# Nanobody mutations against a NucS domain-containing protein

The target is an endonuclease NucS domain-containing protein from Mycobacteriaceae.

Target sequence: PARQLFEKEAELAHFLWANRHFLGQAVRNLRLTEREKMLAPGSRPDLVAVDTKSRELVGIELKAKWPDQGIVAQAAKYMTALKHQAELDGLRGARLMIITGQPNAQLADQVQVQAERVGVKCEWLLYSVRFDLK

Starting nanobody, numbered sequentially: QVQLVESGGGLVQAGASLRLSCAASGSISNSDLGIMGWYRQAPGKQRELVAAIFSEDGATNYADSVKGRFTISRDRAKNMVYLQMNSLKPEDTAVYYCNFKAYGDDFAETSWGQGTQVTVSS

Predicted structure:
């Protein structure tokens, strides 16, 4: 079973981006534009990237600790900011990726309601880290 | 790095046409996605996207306000990008800027031209 290994979201972001080849198809075409980019007042996802295949602006929000109710409002704000920035940059659209160590179906459903309202795709992904020493 | 120089602006009557040109020169970092675009900024307003063309396949994207009237195109051999502006309206009056964005592994690059004025009188 996976354990939560990180105290700060910046540490998790650095680890995941440094090891992004382990994330497979979810990140295959992503190219990082900036870490902690402020898209609008109060809207700074942990990572902002461009998907070079779908031509979408992608915000990545990492939760090193257990997700709480605040993620729904945060996600809605980020999706709105990403959509606007994608239009300004001439991209086809935007999406948000939320990456947590534990699932939360109720919060994921609530975030999906916001995604539909804003017209931005949202993916909720789980991470795990395992070490095998030989 | 890429340098961009616009030309073709001017003063025209409503209903007229203009063609803007953007000459690109210099070197481009190895990138996975490139976007050439035309932006405009009217006095007192924020700069807005007018049209964009993707380097890889030539697909285009237009602002709603210009669809059907403006066409972005490119000449790869001459490193030129064009904006054909038909049925011009006074609200099209702005400084028009050429822009290039490139995205590659661990970098994003943006270049702007100096701008060319388009004025449409009624």
């Amino acid at each position: 079973p996976a354990r939560q290994l990180f105290e700060k979201e910046a540490e998790l972001a650095h680890f995941l981006w440094a090891n992004r080849h382990f994330l497979g198809q979810a990140v295959r075409n992503l190219r990082l534009t900036e870490r902690e980019k402020m898209l609008a007042p109060g809207s700074r996802p942990d990572l902002v990237a461009v998907d070079t295949k779908s031509r979408e602006l992608v915000g990545i929000e990492l939760k090193a600790k257990w997700p709480d109710q605040g993620i729904v409002a945060q996600a809605a704000k980020y999706m709105t900011a990403l959509k606007h920035q994608a239009e300004l940059d001439g991209l086809r659209g935007a999406r948000l990726m939320i990456i947590t160590g534990q699932p939360n179906a109720q919060l994921a459903d609530q975030v999906q309601v916001q995604a539909e309202r804003v017209g931005v795709k949202c993916e909720w992904l789980l991470y795990s880290v395992r070490f095998d020493l030989k | 790095q890429v340098q961009l120089v616009e030309s073709g602006g001017g003063l025209v009557q409503a209903g007229a046409s203009l063609r803007l040109s953007c000459a690109a020169s210099g070197s481009i970092s190895n990138s996975d996605l490139g976007i050439m675009g035309w932006y405009r900024q009217a006095p007192g307003k924020q700069r807005e996207l007018v049209a964009a063309i993707f380097s890889e396949d030539g697909a285009t994207n237009y602002a709603d306000s210009v669809k059907g009237r403006f066409t972005i195109s490119r000449d790869r051999a001459k490193n030129m990008v064009y904006l054909q502006m038909n049925s011009l309206k006074p609200e099209d009056t702005a400084v028009y800027y050429c822009n290039f964005k490139a995205y590659g592994d661990d970098f994003a690059e943006t270049s702007w031209g100096q701008g060319t004025q388009v004025t449409v009188s009624s």

All structures and changes in binding described here were predicted by computation, not measured.

## Trial 1: Y103→F

The starting nanobody served as the template. Its CDR3 residue Y103 lay against target T33 and V50. Mutation to phenylalanine was predicted to diminish binding sharply, and no reliable binding pose emerged. Only the hydroxyl had been removed, so that group may matter, although the contacts did not reveal why.

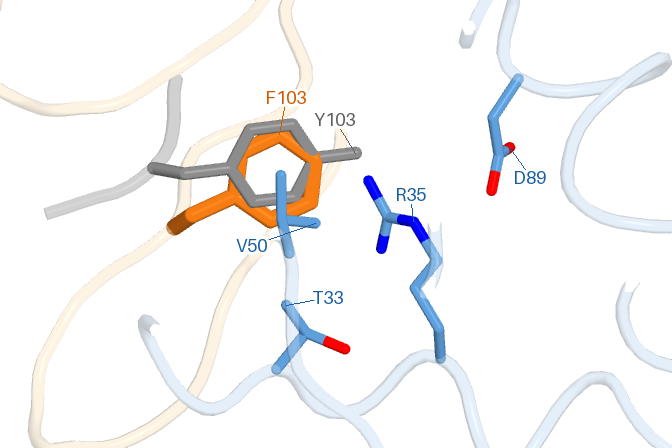
Y103→F near target T33, R35, V50 and D89, with the old side chain gray, the new one orange and target residues blue. Each close-up shows one of several predicted models, with close polar atoms joined by dashes; only those that persist from model to model count as bonds in the text.

## Trial 2: L33→T

L33, in CDR1, rested against target T52. Threonine here was expected to reduce affinity greatly, leaving the nanobody's placement uncertain. A shorter, more polar side chain probably could not supply leucine's hydrophobic contact.

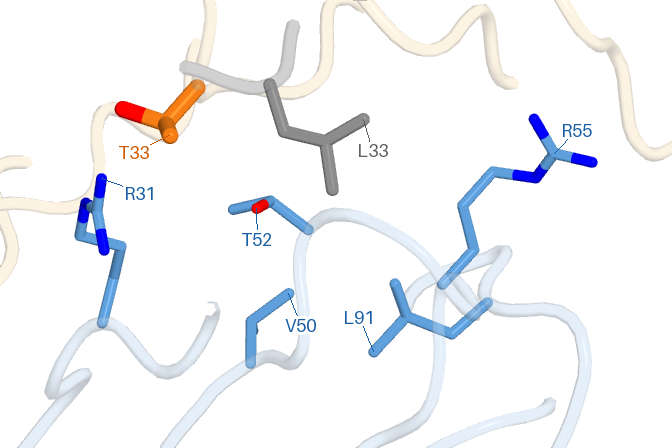
L33→T with target R31, V50, T52, R55 and L91.

## Trial 3: D57→E

In CDR2, D57 formed a salt bridge with target R55. Predicted affinity decreased with glutamate. E57 kept the bridge and also leaned against R55, while binder Y39, L49 and D106 gained contacts with target L88, G90 and W17, respectively. These gains do not explain the loss, but the longer side chain may have shifted the fit unfavorably.

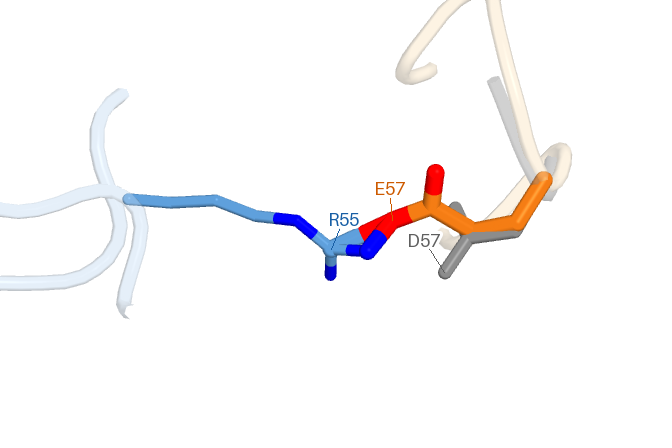
D57→E beside target R55.

## Trial 4: D57→S

Serine next replaced the aspartate paired with target R55. The predicted effect was strongly negative, and the complex could not be modelled with confidence. Short and neutral, serine cannot form a salt bridge, which likely accounted for the loss.

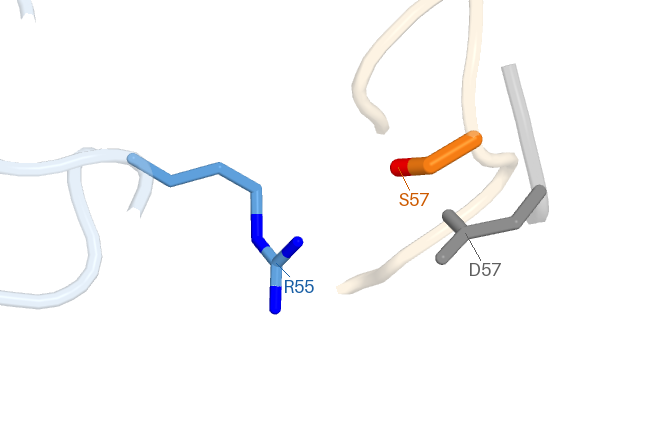
D57→S beside target R55.

## Trial 5: Y103→G

This mutation removed the whole side chain that met target T33 and V50. It was predicted to destabilize the complex severely, and it yielded no dependable pose. Glycine presumably left that surface uncovered and may also have loosened CDR3.

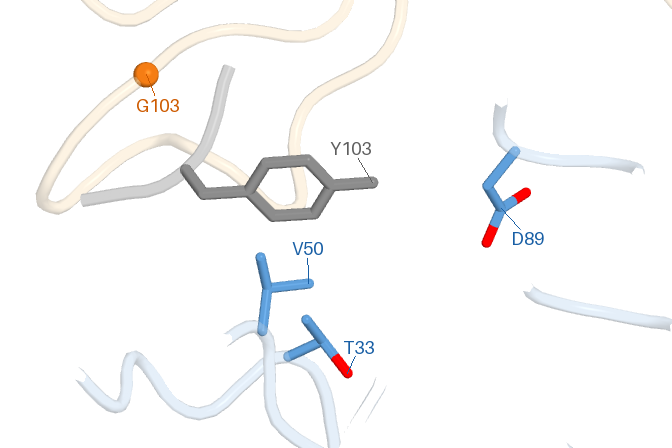
Y103→G laid onto the template's pose, with target T33, V50 and D89.

## Trial 6: G104→S

G104, in CDR3, only grazed target R31. With serine, predicted affinity decreased steeply and the binding arrangement became unclear. So faint a contact explains little, though a polar hydroxyl may have been hard to accommodate here.

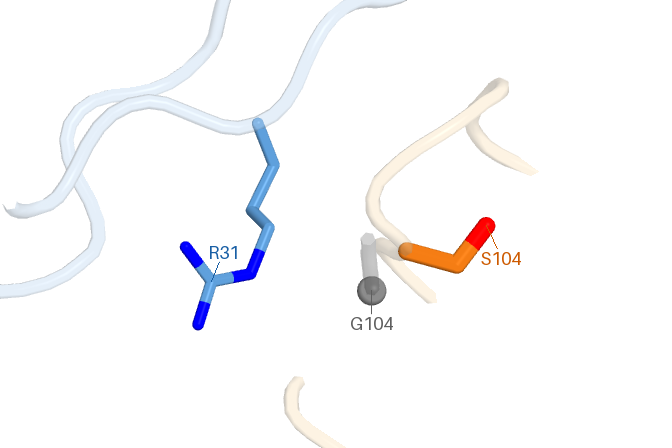
G104→S near target R31.

## Trial 7: F54→Y

The ring of CDR2 residue F54 sat against target R55 and R92. Tyrosine was expected to leave affinity about the same, so the template was retained. Y54 preserved those contacts and hydrogen-bonded to the backbone of target G90, while binder E56 gained a salt bridge with R55. The shared ring probably did the main work, as new polar bonds often only repay the cost of displacing water.

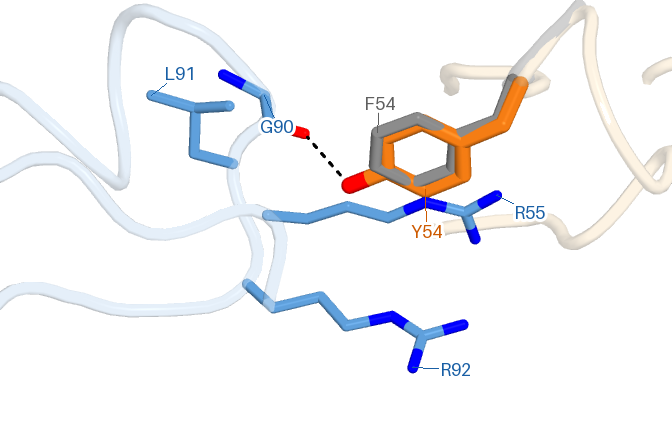
F54→Y with target R55, G90, L91 and R92.

## Trial 8: K101→R

K101, in CDR3, lay alongside target D89. The predicted effect of arginine was neutral, and it was not carried forward. R101 maintained the contact and formed a salt bridge with D89. Either long, positive side chain seemed to suit this acidic neighbor.

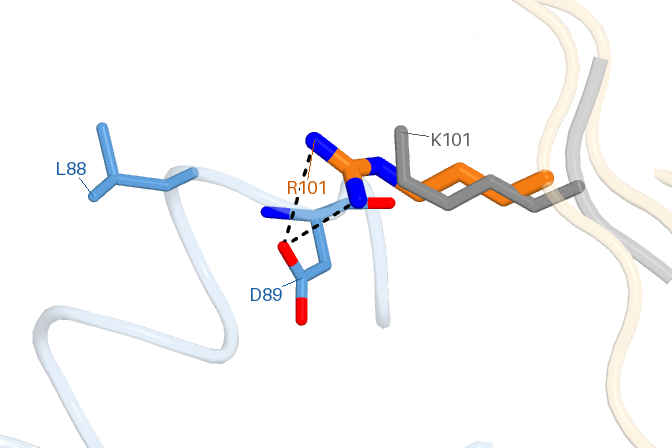
K101→R with target L88 and D89.

## Trial 9: K101→A

Alanine then took the place of the lysine next to target D89. This was predicted to diminish binding greatly, with no trustworthy pose. Given that arginine was tolerated, the position probably needed reach, positive charge or both.

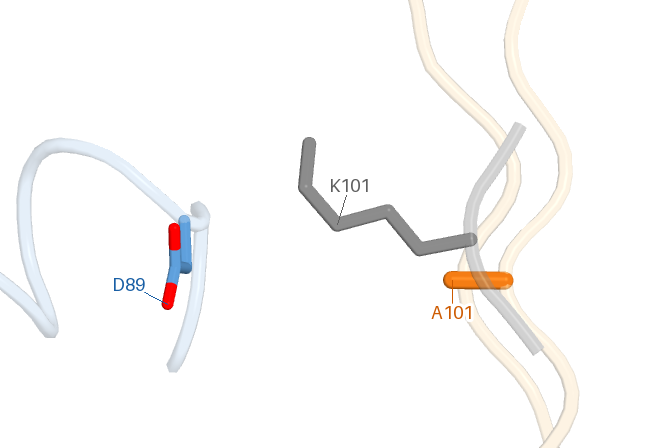
K101→A near target D89.

## Trial 10: Y103→A

The tyrosine covering target T33 and V50 was trimmed to a methyl group. A large drop in predicted affinity followed, and the nanobody could not be placed reliably. Alanine is less flexible than glycine yet also did poorly, pointing to the missing tyrosine side chain as the likelier cause.

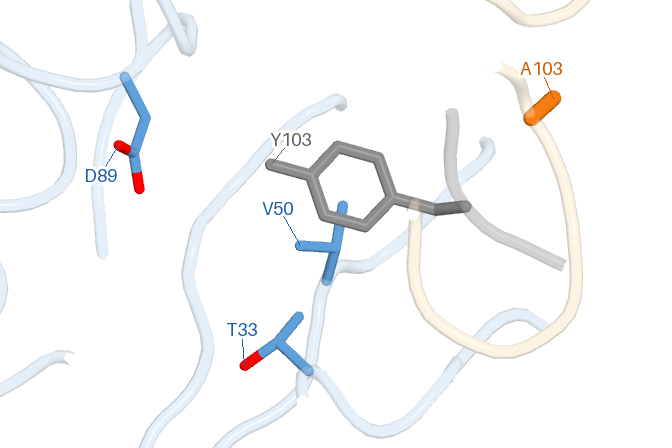
Y103→A with target T33, V50 and D89.

## Trial 11: G104→A

Alanine replaced the glycine that brushed target R31. The mutation was predicted to boost binding, and this variant became the template. A104 still made only glancing contact with R31, so direct contact did not explain the gain. A methyl group may have favored a useful loop shape without the polarity of serine. Consistent with some rearrangement, binder D105 and D106 no longer held their original salt bridges with target R20.

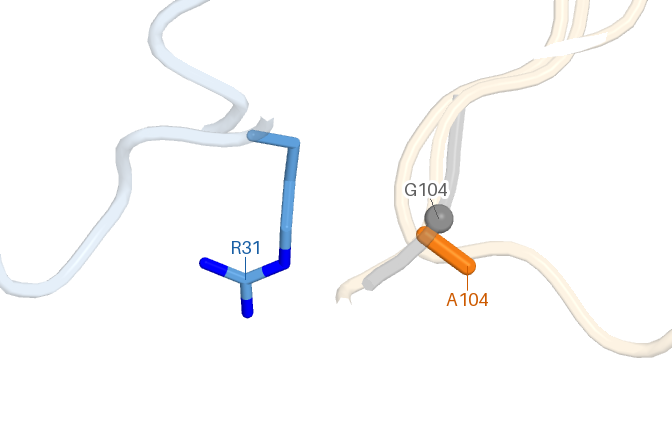
G104→A near target R31.

## Trial 12: Y103→F

On the template carrying A104, phenylalanine again replaced the tyrosine touching target T33 and V50. The predicted effect was heavily negative, and the pose was unresolved. The apparent need for the hydroxyl thus survived the change next door.

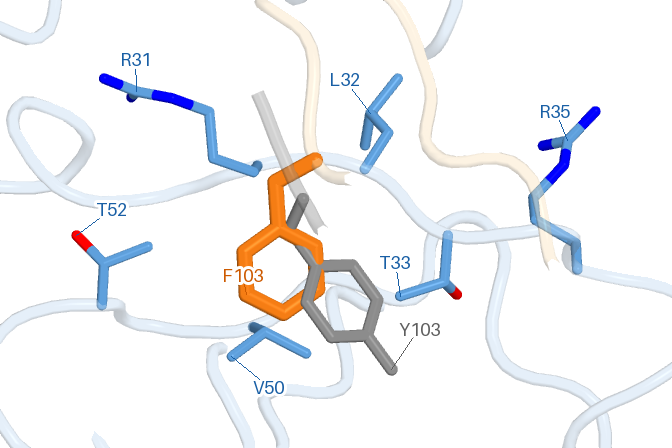
Y103→F with target R31, L32, T33, R35, V50 and T52.

## Trial 13: Y103→D

Aspartate was substituted for the same ring against target T33 and V50. It was expected to reduce affinity markedly, and no convincing pose was found. A short, charged group is a poor match for valine. Together, the variants suggested that neither polarity nor an aromatic ring sufficed alone.

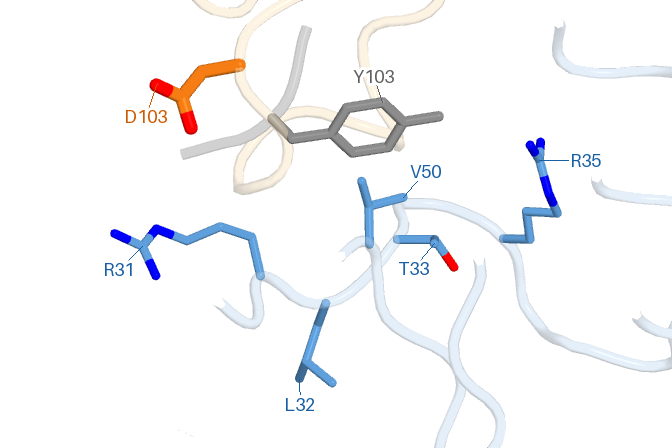
Y103→D laid onto the template's pose, with target R31, L32, T33, R35 and V50.

## Trial 14: D57→N

The aspartate bridging to target R55 was exchanged for its amide. The mutation was predicted to destabilize the complex substantially, leaving its geometry in doubt. Asparagine has nearly the same shape but no charge. Alongside serine and glutamate, this suggested that charge mattered most and length second.

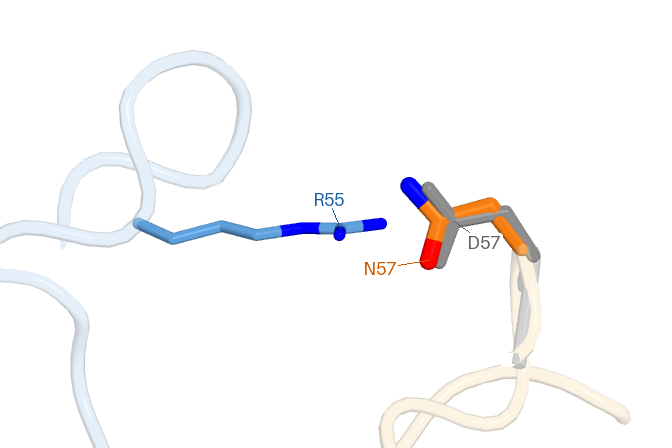
D57→N laid onto the template's pose, beside target R55.

## Trial 15: T110→E

T110, late in CDR3, had no persistent contact with the target. Predicted affinity was essentially unchanged with glutamate, and the template kept its threonine. E110 likewise found no lasting partner, so the position probably lay outside the working interface.

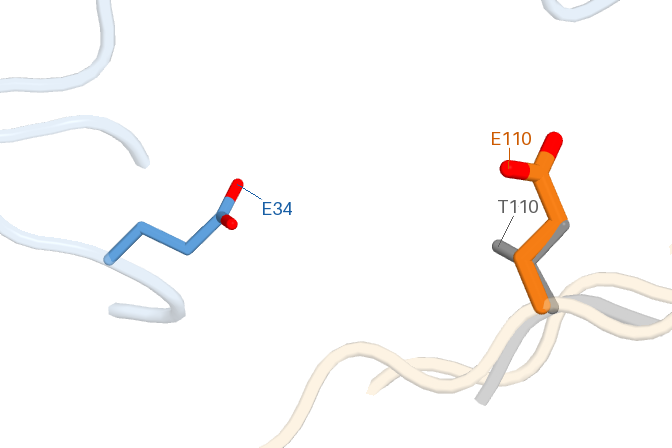
T110→E with target E34.

## Trial 16: D105→T

In the template, CDR3 residue D105 rested against target R20 and R31. Threonine was predicted to diminish binding by a wide margin. T105 made no sustained contact with the target. An acidic side chain plausibly suited the arginines even without a defined salt bridge, whereas a neutral, branched one did not.

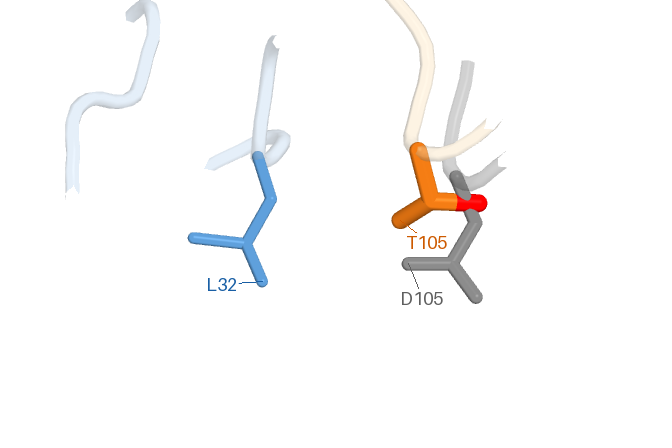
D105→T near target L32, with the old binder laid onto the new pose.

## Trial 17: D32→E

D32, in CDR1, nestled against target R31 and formed a salt bridge with it. With glutamate, predicted affinity decreased considerably. E32 retained both the contact and the bridge, so the contacts did not account for the result. As at binder position 57, extra length may have strained the fit.

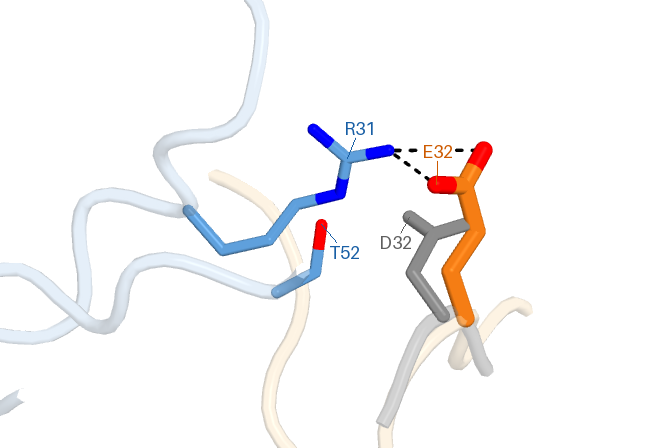
D32→E with target R31 and T52.

## Trial 18: D106→G

CDR3 residue D106 lacked a stable target partner in the template. Glycine was expected to enhance affinity, and the mutation was kept. The backbone of G106 hydrogen-bonded to the backbone of L32, in a target strand. Shedding an unpaired charge and gaining backbone freedom may have let the loop settle against that strand.

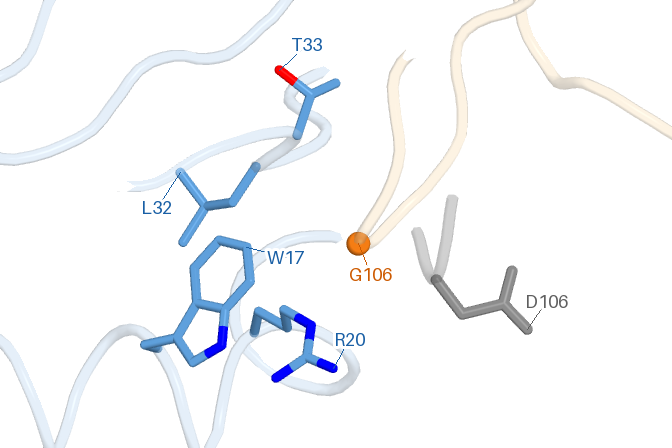
D106→G with target W17, R20, L32 and T33, the old binder laid onto the new pose.

## The final design

The best design carried G104→A and D106→G. Its predicted binding was much stronger than that of the starting nanobody, and its interface was modelled with moderate confidence.

Final sequence: QVQLVESGGGLVQAGASLRLSCAASGSISNSDLGIMGWYRQAPGKQRELVAAIFSEDGATNYADSVKGRFTISRDRAKNMVYLQMNSLKPEDTAVYYCNFKAYADGFAETSWGQGTQVTVSS

In this model, binder G106 and F107 formed backbone hydrogen bonds with target L32 and T33, and binder A108 met target E34. Binder D105 lay against target R20 and H21, hydrogen-bonding to the latter, while binder L33 now contacted target V50 and R55.

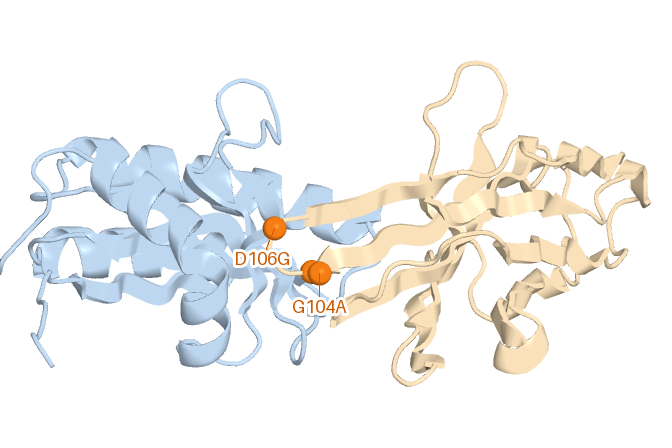
The final complex, with the target pale blue, the binder pale orange and the side chains that differ from the start as orange spheres.

## What this target wants from a binder

The predictions favored aspartates at binder positions 32, 57 and 105, facing target R31, R55 and the R20/H21 region, respectively. They also favored tyrosine at 103 over target T33 and V50, leucine at 33, lysine or arginine at 101 beside target D89, and phenylalanine or tyrosine at 54 against target R55 and R92. Binder I35, Y39 and N61 contacted target L91, L88 and G90, respectively, but were not tested.

The predicted gains came from small CDR3 residues, alanine at 104 and then glycine at 106, which appeared to help the loop meet the target's strand at L32 and T33. The predictions argued against replacing Y103, shortening L33 or K101, placing serine at 104, neutralizing D57 or D105, and lengthening D32 or D57. Keeping or adding a salt bridge was no guarantee of better predicted binding.